The target was a methyltransferase type 11 domain-containing protein.

Target sequence: MTATMPRVLPSPDGKPVPPTGTADAFRAFARDLAAGRRPWTAATAQFIAAQFDQLATDWDTTRATGRDDPLRDALTRGGPLPAGPCLELGSGTGLFTPLLGTVFPQVISVDLSLRMLQQAHGRSPVRVQADASTLPLPDSSVAAIAAIDMLLFPTETARVLAHDGVLLWINQLGSDGPLHLPATAVAAALPGTWHATESEAGWGTWAVLRRTR

Starting binder sequence: SGGLMLDEIKRIGKALLEANIEPPVRIKDTANGITIVVRFQKDDEGDLIIRIHIFPTDDPEPEFDYDPFDDDDELAKLFGMDSPDEVRDYLSKL

Structure prediction before any mutation:
Amino acid sequence: MTATMPRVLPSPDGKPVPPTGTADAFRAFARDLAAGRRPWTAATAQFIAAQFDQLATDWDTTRATGRDDPLRDALTRGGPLPAGPCLELGSGTGLFTPLLGTVFPQVISVDLSLRMLQQAHGRSPVRVQADASTLPLPDSSVAAIAAIDMLLFPTETARVLAHDGVLLWINQLGSDGPLHLPATAVAAALPGTWHATESEAGWGTWAVLRRTR
Amino acid sequence: SGGLMLDEIKRIGKALLEANIEPPVRIKDTANGITIVVRFQKDDEGDLIIRIHIFPTDDPEPEFDYDPFDDDDELAKLFGMDSPDEVRDYLSKL
């Protein structure tokens, strides 16, 4: 089930979404992985990590102002947020980690790329290089998961999230984004039954997903 | 249950660094048939990054220290691209 809220944050400075290129195959990979139609292998994980390792040093210099609008809006309008640790998946250089830290008492940053995590010094106090398909966390151990432009690993995401926890699913550039999955696809892929509250904000989209029972 | 508590891993890592014990630490979870390898690494500013591999015990241990500049054109094709350069260009837009 999905409840759509009206947009309240317009495009930053009236500017159109930044161009994302033609990457329908990459979005298809993300969709197929989430649906269980495509495997996630150690070789694929290492390949992706290596690409982000190569991008890490210059990452921050190419990020447009306003990319955090969807996360800000989700944290404001997405409903009550539990008071407990937040797991940030695909944290990268930690650009959004301080914002999450204003809401959650602890943020645990997880990324495949060591070099991205090295760039996150001063932003993310708990940095873990790990594969999100096999998270080093117990069942139901985190109150929230923030996944910002991230691949969905449905089983591990649902496993580590507390039953009354929230998943913050953010696509900074919306449906034009490289890894875009709509909230309906996320809810369908996750084990169990989920409700999503969603909206557009700035250039992107956000969804807050909660278990319904 | 799938893994170790992160707080326990951090506590163990702090104790190991204080005792001057060199990582990695290997933990076999025989009940689940997995091995967990933990390495504690300092960034350039001296702060801790925790590196964790979890894999089936009967599989080869994954490499921590792969060369990120080693090209693999065949893996790029999983994403409909001809080269790692194209994959990086696309990912740079995230």
């Amino acid at each position: 089930m999905t409840a759509t809220m009206p947009r309240v944050l317009p495009s930053p400075d009236g500017k159109p979404v930044p161009p994302t290129g033609t990457a329908d195959a990459f979005r298809a990979f993300a969709r197929d992985l989430a649906a269980g139609r495509r495997p996630w292998t150690a070789a694929t994980a290492q390949f992706i990590a290596a690409q982000f390792d190569q991008l890490a040093t210059d990452w921050d210099t190419t990020r447009a102002t306003g990319r955090d609008d969807p996360l800000r809006d989700a944290l404001t309008r997405g409903g009550p947020l539990p008071a407990g640790p937040c797991l940030e998946l695909g944290s990268g250089t930690g650009l959004f980690t301080p914002l999450l830290g204003t809401v959650f008492p602890q943020v645990i940053s997880v990324d495949l790329s060591l070099r991205m995590l090295q760039q996150a010094h001063g932003r993310s106090p708990v940095r873990v290089q790990a594969d999100a398909s096999t998270l080093p966390l117990p069942d139901s151990s985190v109150a929230a998961i923030a996944a910002i432009d991230m691949l969905l690993f449905p089983t591990e995401t649902a496993r580590v999230l507390a039953h009354d926890g929230v998943l913050l699913w953010i696509n900074q550039l919306g449906s034009d984004g490289p890894l875009h999955l709509p909230a309906t696809a996320v809810a369908a892929a996750l084990p169990g039954t989920w409700h999503a509250t969603e909206s557009e904000a700035g250039w992107g989209t956000w969804a807050v997903l909660r278990r319904t029972r | 249950s799938g893994g170790l508590m992160l707080d326990e891993i951090k506590r163990i890592g702090k104790a190991l660094l204080e005792a001057n014990i060199e990582p990695p630490v290997r933990i076999k979870d025989t009940a689940n048939g997995i091995t967990i390898v933990v390495r504690f690494q300092k960034d350039d500013e001296g702060d801790l990054i925790i590196r964790i591999h979890i894999f089936p015990t009967d599989d080869p241990e994954p490499e921590f220290d792969y060369d990120p500049f080693d090209d693999d054109d065949e893996l790029a094709k999983l994403f409909g691209m001809d080269s790692p350069d194209e994959v990086r260009d696309y990912l740079s837009k995230l």

All structures and binding effects described here were computed, and none was measured.

The first variant combined L4W, I49N and R88Y and was predicted to diminish binding greatly. In binder strand 3, I49 had rested against target L114, L117, Q118 and R127, whereas the polar asparagine only grazed R127, and neighboring binder I50 lost its backbone hydrogen bond to that residue. In helix 3, tyrosine gave up the hydrogen bonds of binder R88 to target Q51 and Q54. Either loss could have outweighed the new backbone bond from binder loop residue W4 to target L137. The starting sequence remained the working design.

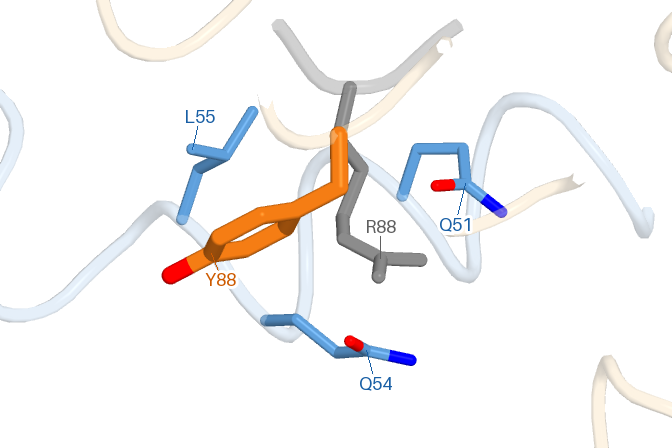
R88Y is shown with target Q51, Q54 and L55, with the old side chain gray, the new one orange and target residues blue. Here and below, any dashes link polar atoms that lie close in one sampled model; the description keeps to bonds found in a majority of the models.

S1D with L48I left predicted binding essentially unchanged. The binder's N-terminal serine had no steady target contact, and aspartate merely brushed target D139. In strand 3, either side chain at position 48 lay at the fringe of target R127. Neither substitution was kept.

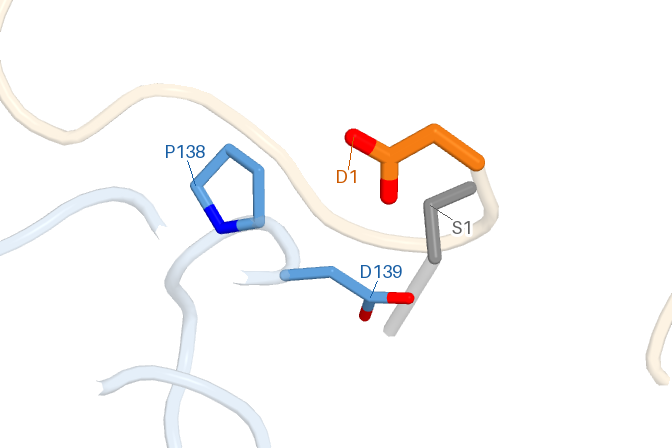
S1D is shown with target P138 and D139.

A variant carrying G3I and M5K scored about level with the working design. Within the binder's N-terminal loop, isoleucine packed against target P136 where glycine had made only glancing contact, while lysine lost the methionine's contact with target P138. The gain and loss may have offset each other, and the pair was not retained.

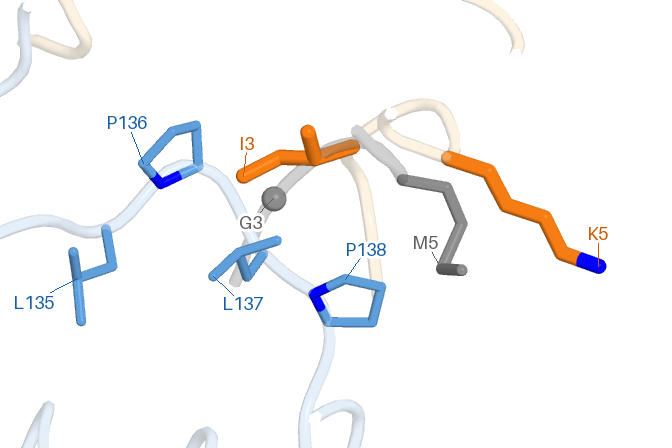
G3I and M5K are shown with target L135, P136, L137 and P138.

Pairing I50A with L94R was predicted to destabilize the complex. Alanine preserved the backbone bonds from strand 3 to target R127 and Q129. The binder's terminal L94, however, had nestled among target F52, W59, D149, P178 and L179, with its backbone bonded to R63 and R67. Arginine lost these interactions and brought a positive charge near target R67, making it the likelier cause.

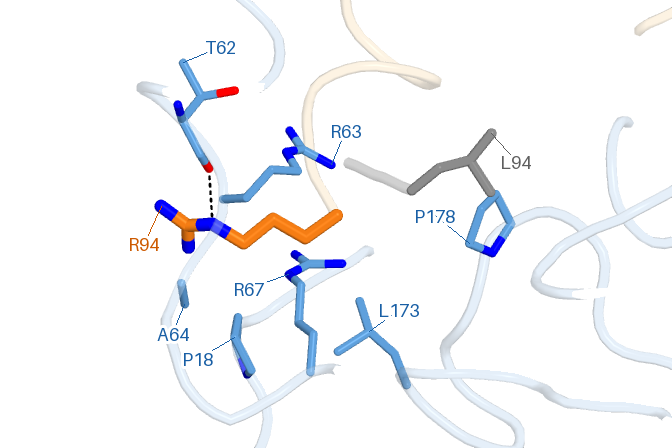
L94R is shown with target residues including R63, R67 and P178.

The combination of D47L, M81Y and R88Y was inferior by the score. Leucine in strand 3 could not reproduce the aspartate's hydrogen bond to target H121, and binder D43 lost its bond to the same histidine. Binder Y88 made a backbone bond to target Q51 but no longer bonded to Q54. In a binder loop, Y81 stayed against target F26 and added a bond to the backbone of T22, apparently too little to compensate.

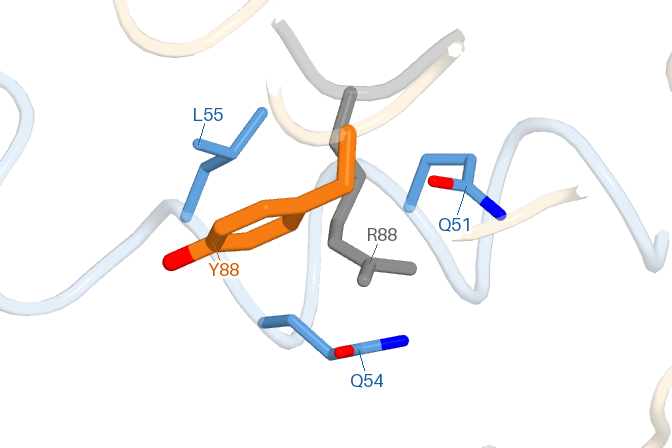
R88Y is shown beside target Q51, Q54 and L55.

Together, I50V, G80A and L94K were predicted to destabilize the complex severely. Valine kept the pairing of strand 3, and loop position 80 lost only a faint contact with target A25. Lysine, unlike the terminal leucine, found no steady partner. The binder also shifted, and its Y66 and P68 lost hydrogen bonds to target D53 and Q54, respectively. As with arginine, a cation seemed poorly suited to a hydrophobic site bordered by arginines.

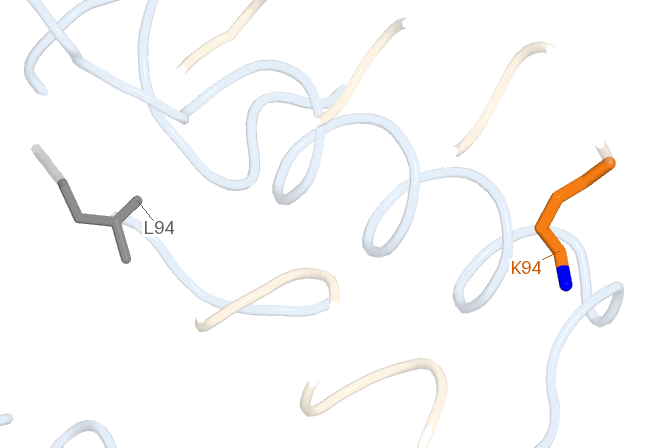
L94K is shown with the old binder laid onto the new pose and no target residue near enough to draw.

M5K, A76K and K93R jointly diminished predicted binding. Binder K5 scarcely reached target P138, and K76 in helix 2 lost the alanine's light touch on target F47. At the end of helix 3, R93 still lay against target T20 but lacked the backbone bond to R67. Binder Y66 and P68 again lost their hydrogen bonds. Since M5K had been tolerated alongside G3I, the other substitutions may have mattered more.

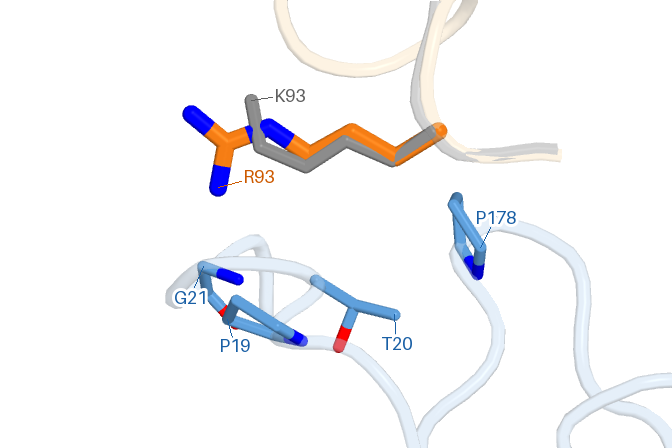
K93R is shown with target P19, T20, G21 and P178.

By the score, the variant with Y90F and L94D was inferior to the working design. In helix 3, phenylalanine retained the packing against target A23, F26 and P178 but had no hydroxyl to bond to the P178 backbone. Aspartate formed a salt bridge with target R67 and a bond to the A64 backbone, yet left the pocket lined by F52 and W59. Complementary charge appeared not to replace the leucine's hydrophobic packing.

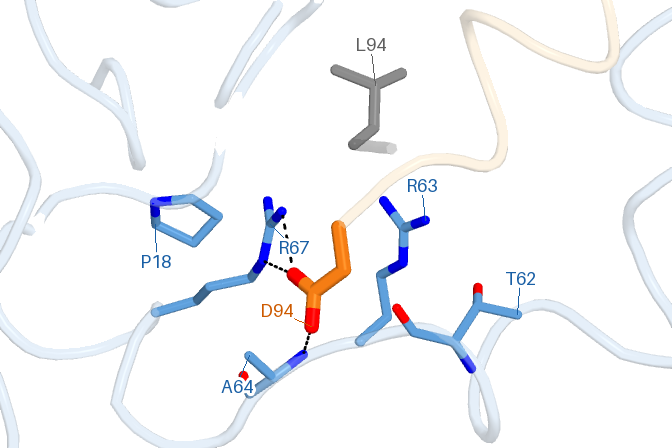
L94D is shown with target P18, T62, R63, A64 and R67, with the old binder laid onto the new pose.

Introducing M81V and L91G was predicted to diminish binding. Both removed contact with target F26: the shorter valine in the loop only skimmed target A25, and glycine in helix 3 also gave up the leucine's packing against target Q51 and F52, though it gained a backbone bond to R63. Glycine probably left this aromatic surface underfilled and may also have loosened the helix.

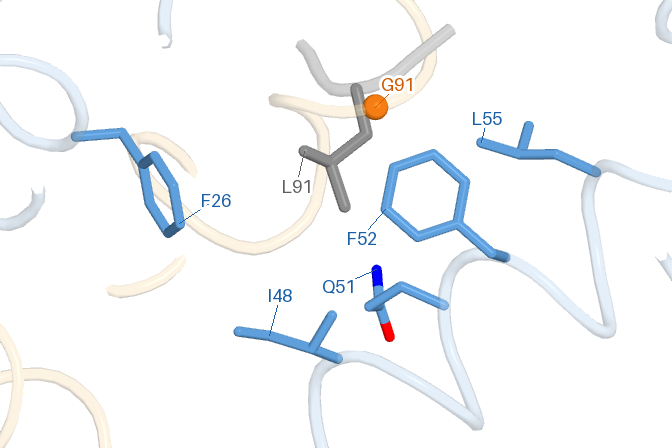
L91G is shown with target F26, I48, Q51, F52 and L55.

L4H, I54T and K93L made no appreciable difference to the score. Histidine lost loop contacts that had been marginal anyway. In strand 3, threonine exchanged packing against target P136 for a backbone bond to T134. Binder L93 moved from target T20 to P18 and P19 while keeping its backbone bond to R67, suggesting that the lysine's charge was dispensable. The working design stayed as it was.

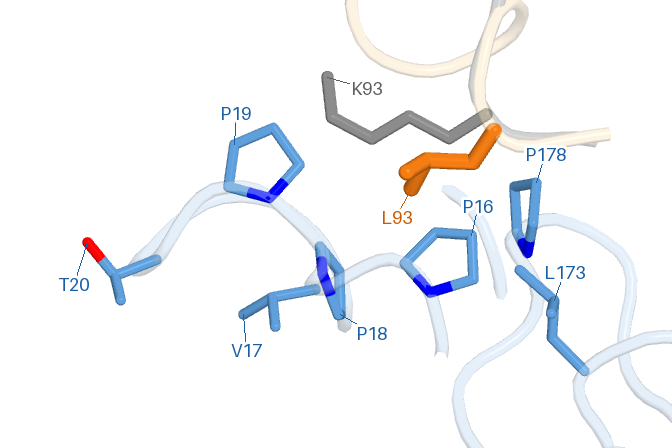
K93L is shown with target residues including P18, P19 and T20.

Predicted stability held steady with S1V, F79W and L91F. Tryptophan in helix 2 covered the same target residues as phenylalanine, namely F26, F29, F47 and I48. Binder F91 kept the leucine's partners and added target I48, while V1 hardly met the target. Binder Y90 traded its interactions with target P178 for a bond to the T22 backbone. The aromatic surface thus seemed to accept larger side chains without rewarding them, and none of the substitutions was adopted.

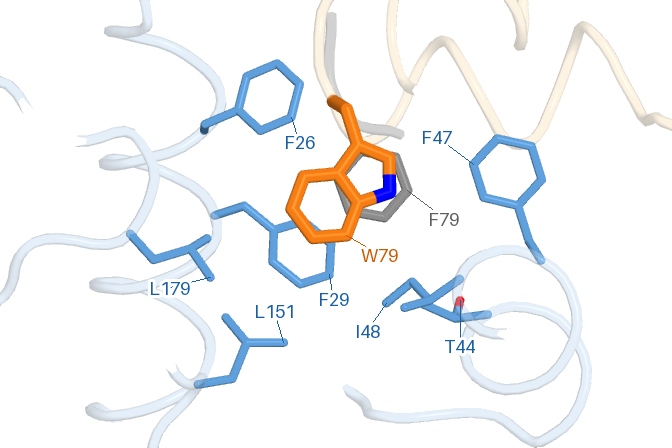
F79W is shown with target residues including F26, F29, F47 and I48.

K10L combined with Y90I was predicted to boost binding. In helix 1, leucine settled against target V126, which lysine had only grazed, giving that nonpolar side chain a matching partner. Nearby, binder M5 gained packing against target P136 and L137, and binder L6 formed a backbone bond with P136. Isoleucine at position 90 kept contact with target F26 and P178 despite losing A23 and the tyrosine's hydrogen bond. Closer seating of the binder's N-terminal region was a plausible explanation, although neither substitution was tested alone. Both entered the working design.

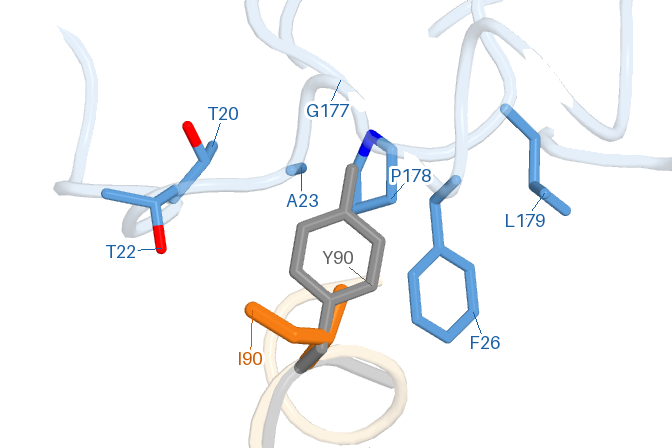
Y90I is shown with target residues including A23, F26 and P178.

On this background, I54M, D72A and D73E gave a variant that was superior by the score. Methionine in strand 3 lay against target T134, L135 and P136, just as isoleucine had in the working design. In helix 2, alanine made less contact with target F47 than aspartate had, and position 73 remained off the interface. The contacts did not explain the gain, though a better fit of the flexible methionine or removal of a charge beside an aromatic ring was conceivable. All three substitutions were carried forward.

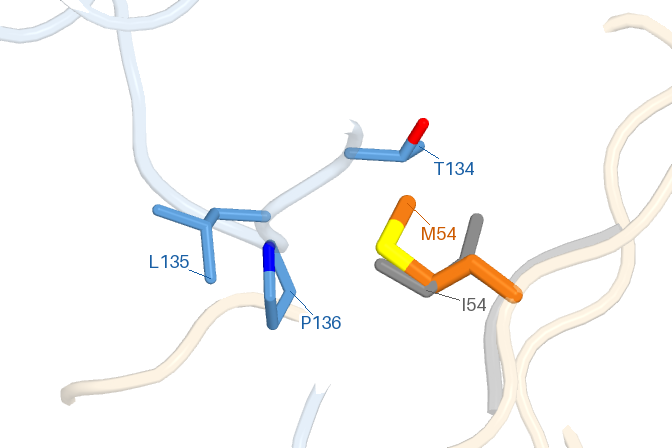
I54M is shown with target T134, L135 and P136.

M5D with Q41A sharply diminished predicted binding. Aspartate abandoned the methionine's contacts with target P136, L137 and P138, and binder L6 lost its backbone bond to P136. That nonpolar stretch presumably offered a carboxylate little in return for shedding water. Alanine in strand 2 gained packing against target L114, and binder K42 bonded to target Q118, but these additions did not rescue the variant.

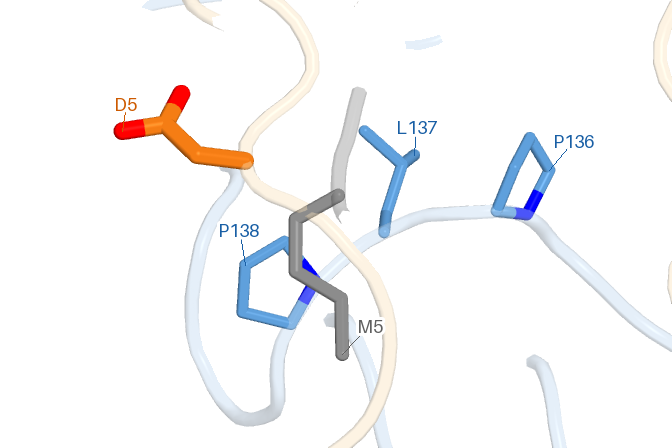
M5D is shown with target P136, L137 and P138.

The substitutions R51I and L94F were predicted to destabilize the complex. Isoleucine in strand 3 remained against target L114 and Q129 but could not supply the arginine's hydrogen bond to Q129, and binder I49 lost contact with target L117. Phenylalanine preserved most interactions of the terminal leucine, including the backbone bonds, but no longer reached target F52. The missing hydrogen bond, a poorer fit of the rigid ring, or both could have been responsible.

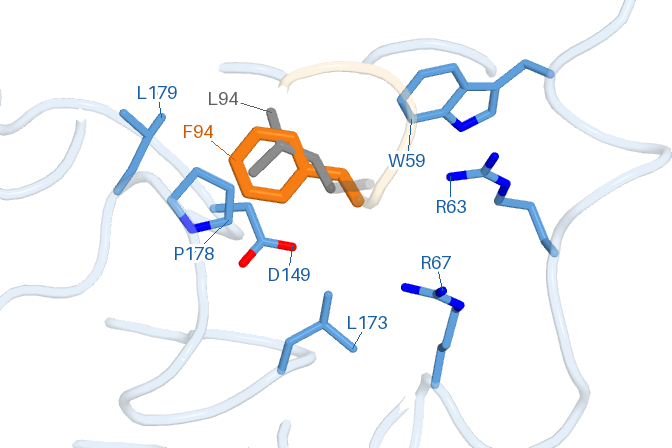
L94F is shown with target residues including W59, R63, R67, D149 and P178.

A variant bearing T30S, M54I and F69P was far inferior by the score. Position 30 in strand 1 had no steady target contact in either form. Restoring isoleucine at position 54 dropped target L135, and binder M5 and L6 lost interactions around target P136. Proline shifted the contacts of loop position 69 from target A43 and Q46 to Q46 and F47. Because isoleucine had served in earlier working designs, the backbone restriction imposed by proline may have contributed to so large a decline.

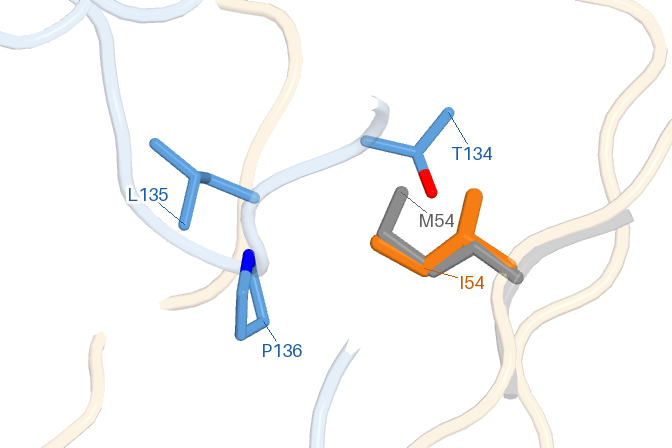
M54I is shown with target T134, L135 and P136.

For M54G with L94E, the prediction was a strongly destabilized complex. Glycine removed the methionine's packing against target T134, L135 and P136, and binder M5 and L6 again loosened their hold nearby. Glutamate kept the terminal backbone bonds and bonded to the backbone of target L179, but it lost F52 and placed a negative charge near target D149. Two separate regions of the interface therefore appeared to suffer at once.

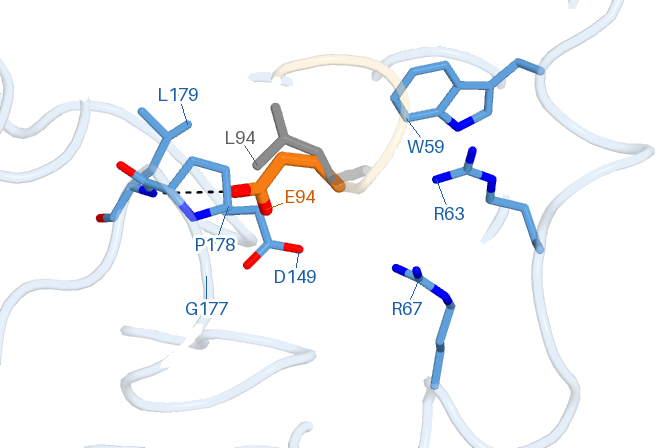
L94E is shown with target residues including W59, R63, R67, D149 and L179.

D47Y and I90L were together about neutral for predicted binding. Tyrosine in strand 3 still leaned on target H121, although both it and binder D43 lacked the earlier hydrogen bonds to that residue, which suggested that those bonds were not essential. Leucine in helix 3 kept target F26 and P178 and added A23, while binder L78 and V87 lost contact with target F29 and F26, respectively. Neither substitution was taken up.

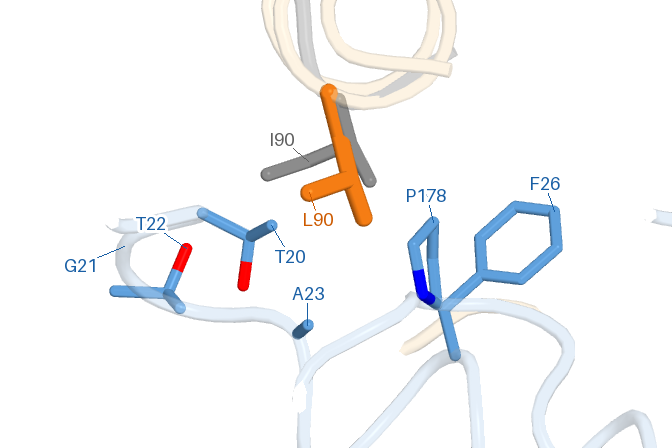
I90L is shown with target residues including A23, F26 and P178.

The best design overall carried K10L, I54M, D72A, D73E and Y90I. It was far superior to the starting binder by the score, and its interface was predicted with confidence.

Final binder sequence: SGGLMLDEILRIGKALLEANIEPPVRIKDTANGITIVVRFQKDDEGDLIIRIHMFPTDDPEPEFDYDPFDDAEELAKLFGMDSPDEVRDILSKL

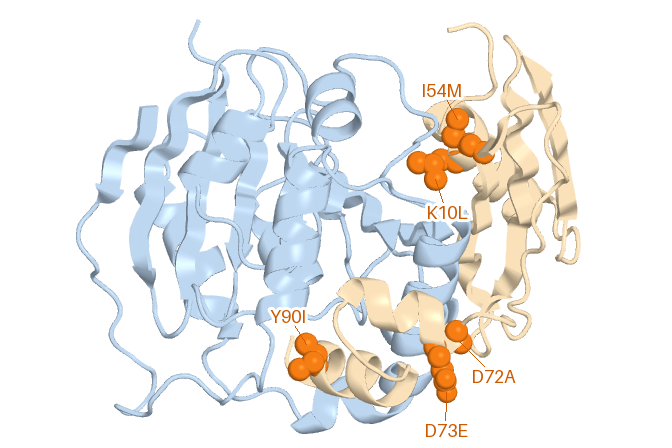
The whole final complex is shown with the target pale blue, the binder pale orange and side chains that differ from the start as orange spheres.

The predictions favored a binder that paired a strand with the target and covered the surrounding hydrophobic surfaces, although preferences at single positions were inferred from combined substitutions. Binder I50 and I52 supplied backbone bonds to the target strand at R127 and Q129, flanked by a nonpolar I49 and a hydrogen-bonding R51. Hydrophobic side chains at binder positions 5, 6, 10 and 54 covered target V126 and the loop from T134 to P138, with leucine favored at 10 and methionine at 54.

On the target's helical face, around F26, F47 and F52, the predictions favored substantial nonpolar side chains at binder positions 79 and 91, isoleucine or leucine at 90, and arginine at 88 to bond with target Q51 and Q54. Leucine was preferred at binder position 94, with its side chain against target F52 and W59 and its backbone held by R63 and R67; every variant replacing it was inferior. The changes to avoid, on this evidence, were a charge of either sign at binder position 94, glycine at 54 or 91, aspartate at 5, asparagine at 49, tyrosine at 88 and possibly proline at 69.